# A nanobody against a Shewanella pterin dehydratase

Target, a putative pterin-4-alpha-carbinolamine dehydratase from Shewanella sp.: MTALTQMKCEACQADAPKVTDAELAELIRMVPDWGVQVRDGIMQLERVYKFKNFKLAMAFTNKLADLAEEEFHHPGILTEWGKVTVTWWSHSIKGLHKNDFIMAAKTDQLLD

Starting nanobody: ELQLVESGGGLVQAGGSLTVSCAASGFIYDIVAMGWSRQAPGKERELVAAIFLEAYTNYADTVKGRFTISRDNAKNTLYLQMNSLKPEDTAMYYCAASNSYRYRDGLGDSAYWGQGTQVTVSG

Folding the sequences together gives this model.
């Protein structure tokens, strides 16, 4: 069984299919703390991480930025005092791809 | 604006069955999950069952094996089939819809609610 965190993001061309409802139901089990929601017609993954202060929230943000550059797949990040809100979706297909789940799982790992 | 209207509640004997329905109308574009919650007198509202999109279901432990949630997308109607009913199932049953779903805890924080339908289990 291959954990999402052991996978590499694949190239996601503009004509790549979005995950199906069946695939989404299976993948969401692997990232149980992430929510699936629709914004402006685009299905996205979102998680809010809580921290004791802004310094820790910013440290997490910087680790996430490094991960995004390494994988060349980039999230939405909103950093506030005591929390960071992270969203993943694939801009090229305007929706969810398996890559977004891979990145969500790797984002969780940044907590150590 | 989303409207949720429940129906099908009533009085039923312990051990009996009942189906409640929820008709959804209005703007449902952003909704990814629907479900049923219930509230007994003097108690807090609790999630009973949720359905994510069209395939994944989640149930409270107290109803697993007895209740079945389903959705008819053609009619925009959510159902809860309740079997082997117990007096403890007596409650107001509310239809809920949410623009988010999380595997760990089902419906997200942004749930919308209907008016409720009363289910009373005697005996």
């Amino acid at each position: 069984m291959t954990a999402l965190t052991q996978m590499k993001c694949e190239a996601c061309q503009a004509d790549a299919p979005k995950v199906t409802d069946a695939e989404l139901a299976e993948l969401i089990r692997m990232v149980p703390d992430w929510g699936v929601q629709v914004r402006d017609g685009i299905m996205q993954l979102e998680r809010v991480y809580k921290f004791k202060n802004f310094k820790l929230a910013m440290a997490f943000t910087n680790k996430l930025a490094d991960l995004a550059e390494e994988e060349f797949h980039h999230p939405g990040i909103l950093t506030e005092w005591g929390k960071v809100t992270v969203t993943w979706w694939s801009h090229s297909i305007k929706g969810l791809h398996k890559n977004d789940f891979i990145m969500a799982a790797k984002t969780d790992q940044l907590l150590d | 604006e989303l409207q949720l209207v429940e129906s099908g509640g009533g009085l039923v004997q312990a051990g009996g069955s009942l189906t409640v329905s929820c008709a959804a109308s209005g703007f449902i574009y952003d909704i990814v999950a629907m479900g049923w919650s219930r509230q007994a007198p003097g108690k807090e509202r609790e999630l009973v069952a949720a359905i994510f999109l069209e395939a994944y279901t989640n149930y409270a432990d107290t109803v697993k094996g007895r209740f079945t949630i389903s959705r008819d997308n053609a009619k925009n109607t959510l159902y809860l089939q309740m079997n082997s009913l117990k007096p403890e199932d007596t409650a107001m049953y509310y239809c809920a819809a949410s623009n988010s779903y999380r595997y760990r805890d089902g419906l997200g924080d942004s749930a919308y609610w209907g008016q409720g339908t009363q289910v009373t289990v005697s005996g």

The site comprised a target helix (D21 to R29), a loop (P32 to W34), a strand (G35 to V38) and a few residues beyond. Initially, binder F52, L53 and Y56 in CDR2 lay against the helix, CDR3 followed the loop and strand, and D30 in CDR1 touched target V38. Numbering runs sequentially along each chain, not by an antibody scheme.

Nothing was measured: the structures were predicted, and every outcome was inferred from them.

## CDR3 at the target loop

The mutant N99R, Y103P, R104N ranked about level with the starting design, the initial reference. Binder R99 gained a backbone hydrogen bond to target V38, while P103 kept target I28 and P32 but lost R29. N104 hydrogen-bonded to target D33 where arginine had formed a salt bridge, and binder R102 left the loop to pair with target E46. Gains and losses may have cancelled.

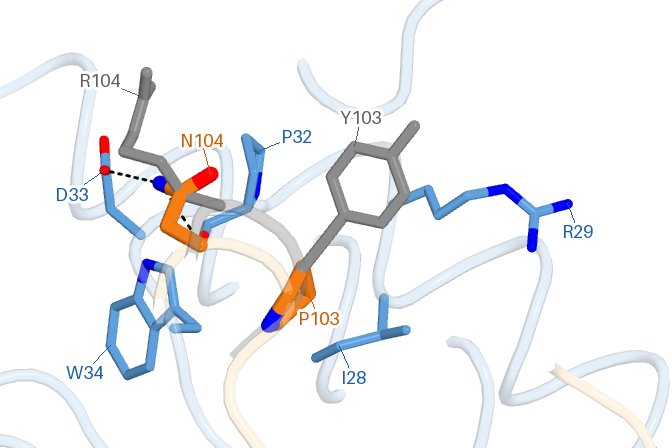
Y103P and R104N near target I28, R29, P32 and D33, with old side chains gray, new ones orange and target residues blue. Throughout, dashed lines are the polar contacts of just the one model drawn; the text follows the consensus of the predictions, so the two can differ.

Y103P and R104N, without the swap at 99, also left the ranking essentially unchanged. Both made the same contacts as in the previous mutant, and binder N99 hydrogen-bonded to target Q37. In this setting, N99R had evidently added little.

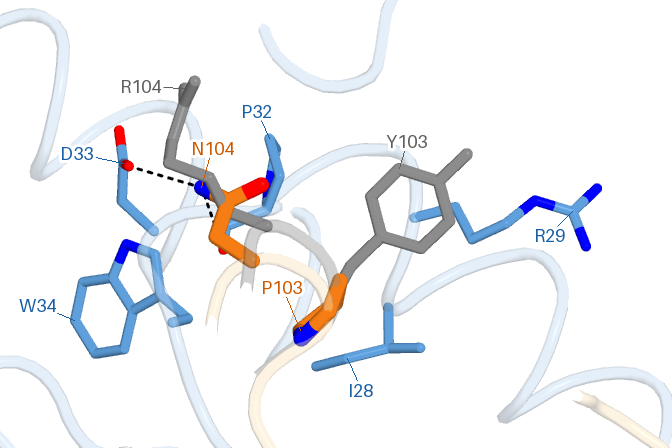
Y103P and R104N beside target I28, R29 and P32 to W34.

Pairing N99R with R102S ranked better, and this mutant became the reference. Binder R99 only grazed the target strand, as asparagine had, and S102 gave up arginine's packing on target D33 and W34. Meanwhile binder Y56 gained packing on target D21 and A22 and a hydrogen bond to the A22 backbone. A smaller residue at 102 may have let CDR2 settle against the helix, though that swap was never tested alone.

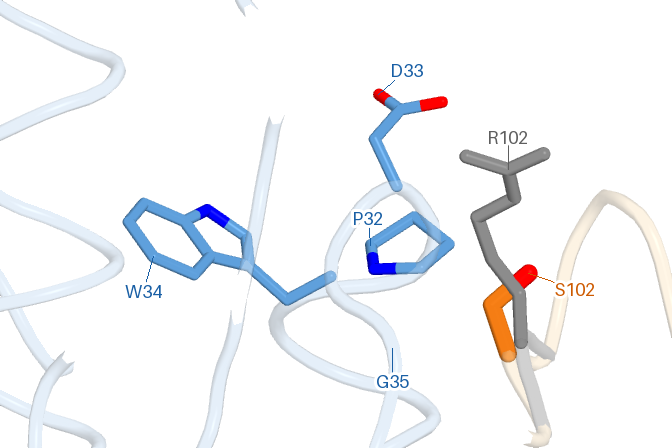
R102S with target P32, D33, W34 and G35.

## Along the target strand

S100I, Y103P and D105R together ranked about the same as the new reference. Binder I100 packed against target G35 and Q37, which serine had only skimmed. P103 traded target R29 for I28 and lost a backbone hydrogen bond to target P32, while position 105 still had no steady partner.

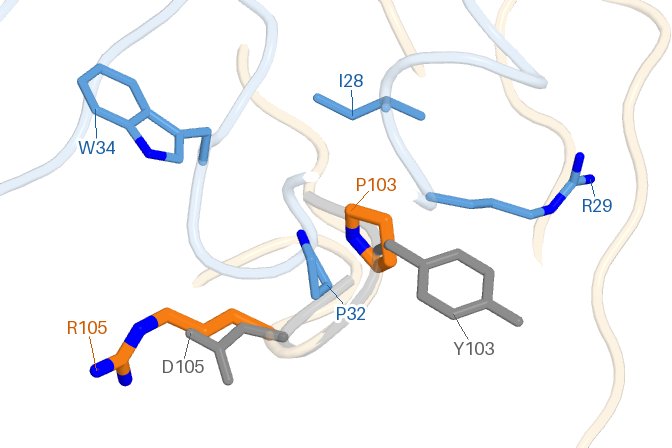
Y103P and D105R with target I28, R29, P32 and W34.

With V32I and S100Y, the design ranked better, and both swaps were carried forward. Each turned a marginal contact into packing: binder I32 on target V36 and V38, and Y100 on target G35 and Q37. Binder D30 and R99 also gained hydrogen bonds to the backbones of target G41 and V38, respectively. Isoleucine's extra carbon plausibly helped it reach the valines, and a flat ring suits the surface a glycine leaves open, but the two contributions could not be separated.

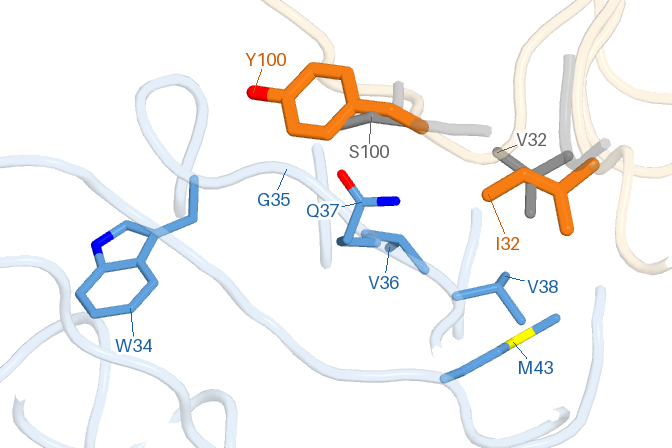
V32I and S100Y around target W34 to V38 and M43.

The combination R99D, Y101I ranked far worse. Both positions kept their backbone bonds to the strand, and D99 even added hydrogen bonds to target Q37. However, I101 lost the tyrosine's contact with target I28, binder R104 lost its salt bridge to target D33, and binder E54 came close to the like-charged target D21. Poorer packing and electrostatics may have outweighed the added bonds.

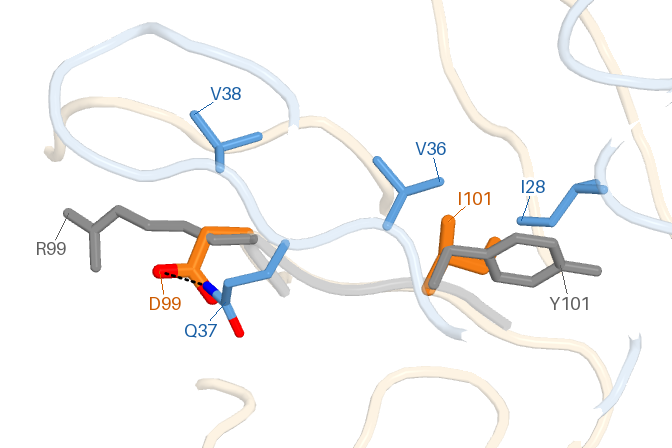
R99D and Y101I near target I28, V36, Q37 and V38.

## Where helix meets loop

L53E, Y103W and R104W gave a mutant that ranked far worse. No reliable pose emerged, so its contacts were unknown. In the reference, binder L53 had rested on target D21 and L24, Y103 on target R29 and P32, and R104 on target D33. A glutamate beside D21 or bulky indoles at the loop could each have been responsible.

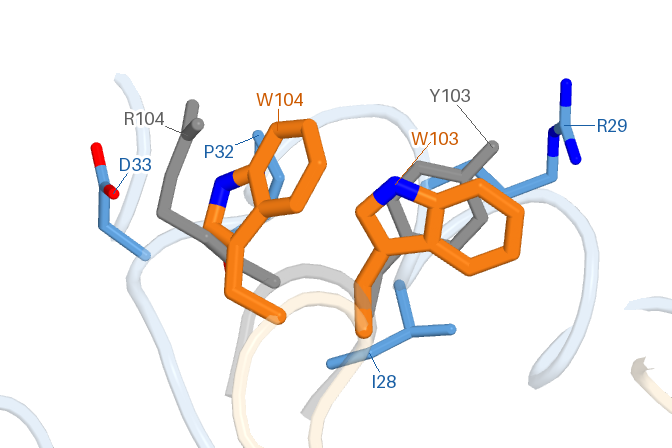
Y103W and R104W with target I28, R29, P32 and D33.

I32F, Y100L and Y103W likewise ranked far worse, and the nanobody again could not be placed with confidence. These swaps replaced binder I32 and Y100, which had packed on the strand, along with the tyrosine at the helix end. Y103W was common to both unplaced mutants, which made it a suspect without proving the case.

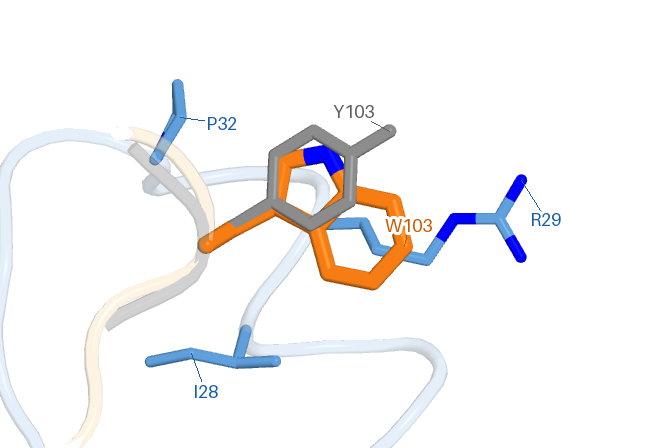
Y103W with target I28, R29 and P32.

## Strand and helix packing

Swapping in R99L and Y100E made the design rank far worse. Binder L99 preserved the backbone bond to target V38, but E100 touched target Q37 without covering G35. CDR1 also loosened, with binder D30 losing target G41 and I32 losing target V38. A flexible, charged side chain seemed a poor substitute for the ring.

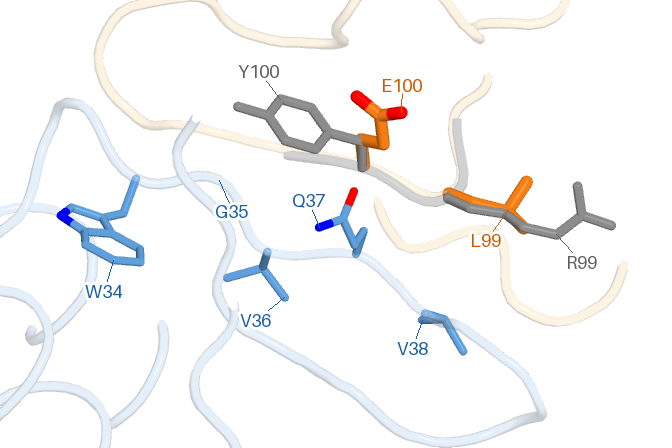
R99L and Y100E along target W34 to V38.

F52L with Y100E also ranked far worse. Binder F52 had spanned target L24, A25 and I28, whereas leucine reached only L24. E100 hardly met the strand, and the same CDR1 contacts disappeared. The mutant had lost aromatic packing on both helix and strand, which probably explained the drop.

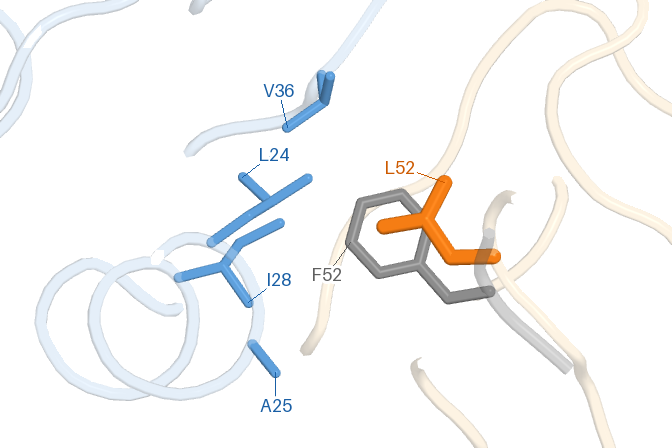
F52L facing target L24, A25, I28 and V36.

## The CDR3 backbone

The mutant R99Y, Y103P, G106P ranked worse. Binder Y99 lost the backbone bond to target V38, although P103 packed on target I28, R29 and P32. Binder I32 and L53 slipped off target V36 and L24, respectively. Position 106 had no lasting contact before or after, so any effect of that proline presumably came through the shape of CDR3.

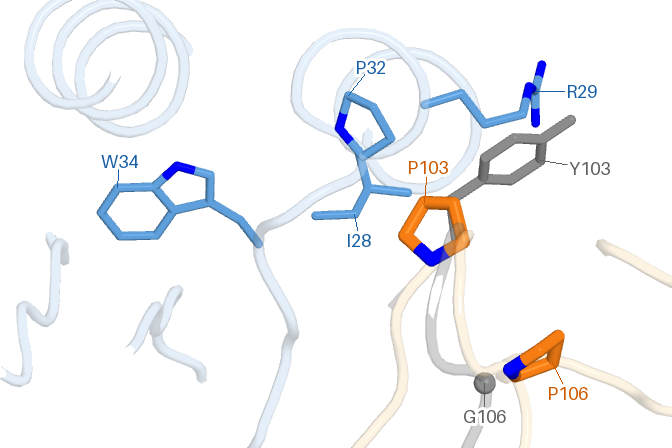
Y103P and G106P with target I28, R29, P32 and W34.

After Y101F and R104G, the ranking hardly moved. Binder F101 kept the backbone bond to target V36, and Y103 took over its contact with target I28. G104 gave up both the backbone bond to target P32 and the salt bridge to D33. Neither those bonds nor the hydroxyl at 101 appeared essential here.

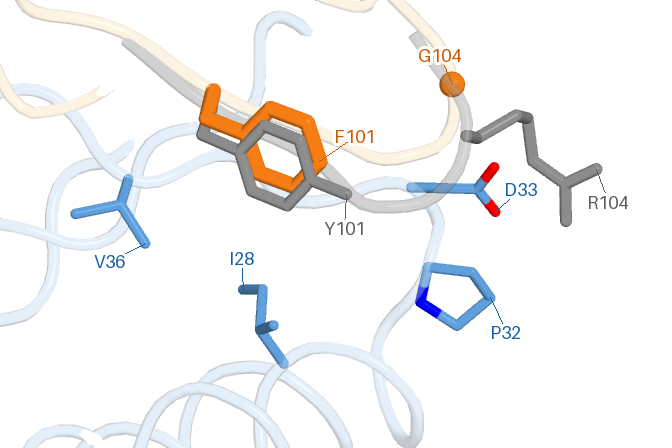
Y101F and R104G near target I28, P32, D33 and V36.

## CDR2 on the helix

F52L combined with E54D ranked worse. Binder L52 again held target L24 but lost A25 and I28, and neighbouring L53 shifted from target L24 to M43. Neither acid at 54 made steady contact, so the missing phenyl ring was the likelier cause. The larger drop when F52L had been paired with Y100E suggested that E100 carried its own cost.

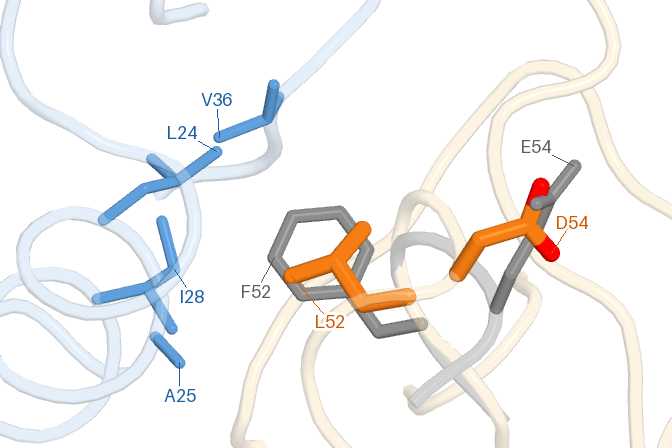
F52L and E54D with target L24, A25, I28 and V36.

With L53N and R104K, the mutant ranked far worse. Binder N53 stayed against target D21 and L24 and added a hydrogen bond to D21, while K104 lost arginine's bonds to the loop. Since glycine had been tolerated at 104, suspicion fell on the polar amide beside hydrophobic L24, though neither swap was isolated.

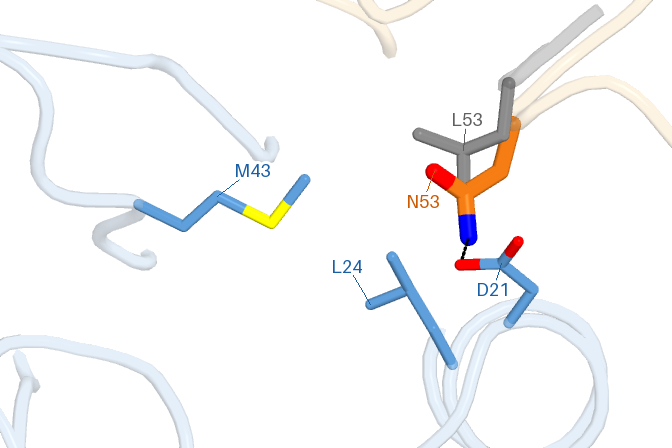
L53N near target D21, L24 and M43.

## CDR3 across strand and loop

R99Y plus Y100E ranked far worse than the reference. Binder Y99 again lacked the backbone bond to target V38, and E100 left target G35 uncovered. CDR1 lost contact with target G41 and some packing on V38, and binder E54 approached target D21, acid against acid. A weakened hold on the strand was the theme shared by every Y100E mutant.

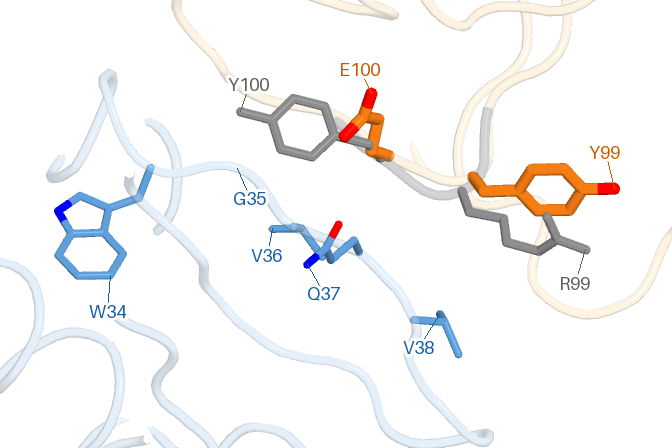
R99Y and Y100E along target W34 to V38.

A55S, Y103P and D105R together ranked better and gave a new reference. Binder R105 formed a salt bridge with target D33, where aspartate had made no steady contact, though it also lay near the positive target R47. P103 packed on target I28 and P32, and position 55 stayed out of steady contact. Binder S102 gained hydrogen bonds to the backbones of target P32 and W34, and the binder T57 backbone bonded to target R29.

Proline may have braced CDR3 while arginine complemented the loop's charge. Yet the same pair had brought no gain alongside S100I in an earlier reference, so the benefit may have depended on binder I32, Y100 or S55.

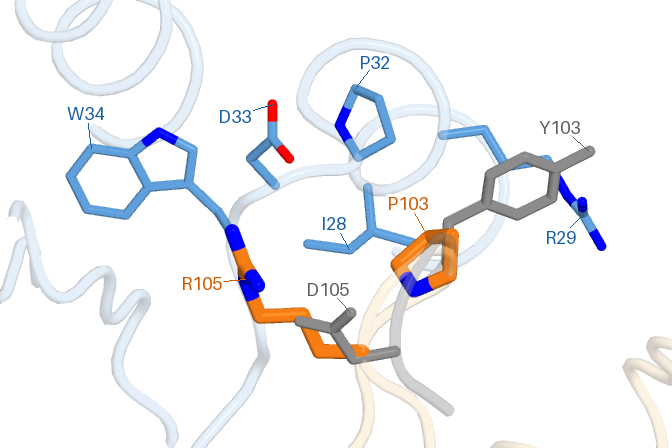
Y103P and D105R beside target I28, R29, P32, D33 and W34.

## The whole interface

The best design overall: ELQLVESGGGLVQAGGSLTVSCAASGFIYDIIAMGWSRQAPGKERELVAAIFLESYTNYADTVKGRFTISRDNAKNTLYLQMNSLKPEDTAMYYCAASRYYSPRRGLGDSAYWGQGTQVTVSG

It carried V32I, A55S, N99R, S100Y, R102S, Y103P and D105R. It ranked far better than the start, and its interface was predicted with confidence.

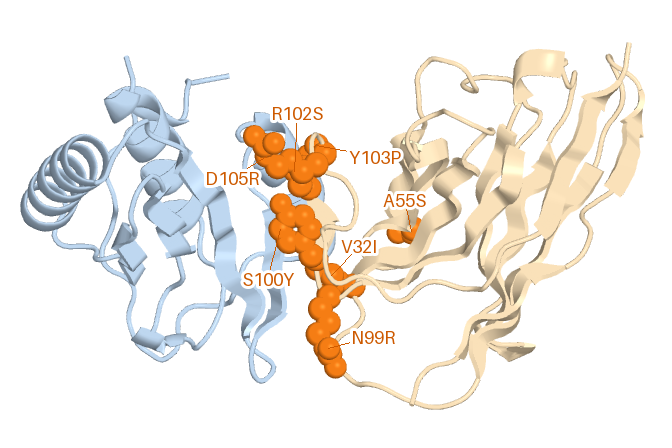
The final complex, with the target pale blue, the binder pale orange and side chains that differ from the start as orange spheres.

On the target helix, the predictions favored hydrophobic cover, with an aromatic ring at binder 52 and leucine at 53, supported by Y56. On the strand, they favored isoleucine at binder 32 against the target valines and tyrosine at 100 over target G35 and Q37. Binder 99 and 101 supplied backbone hydrogen bonds there, with arginine retained at 99 and either tyrosine or phenylalanine accepted at 101. At the loop, the preferred combination was a small serine at binder 102, proline at 103 and arginine near target D33, although R104 had been replaceable in one mutant.

The predictions disfavored designs with a smaller residue at binder 52, a polar one at 53, an acid at 99 or 100, tyrosine at 99 or tryptophan at 103, each seen only alongside other swaps. Extra hydrogen bonds did not by themselves improve predicted binding, which fared best when packing on helix and strand was kept together.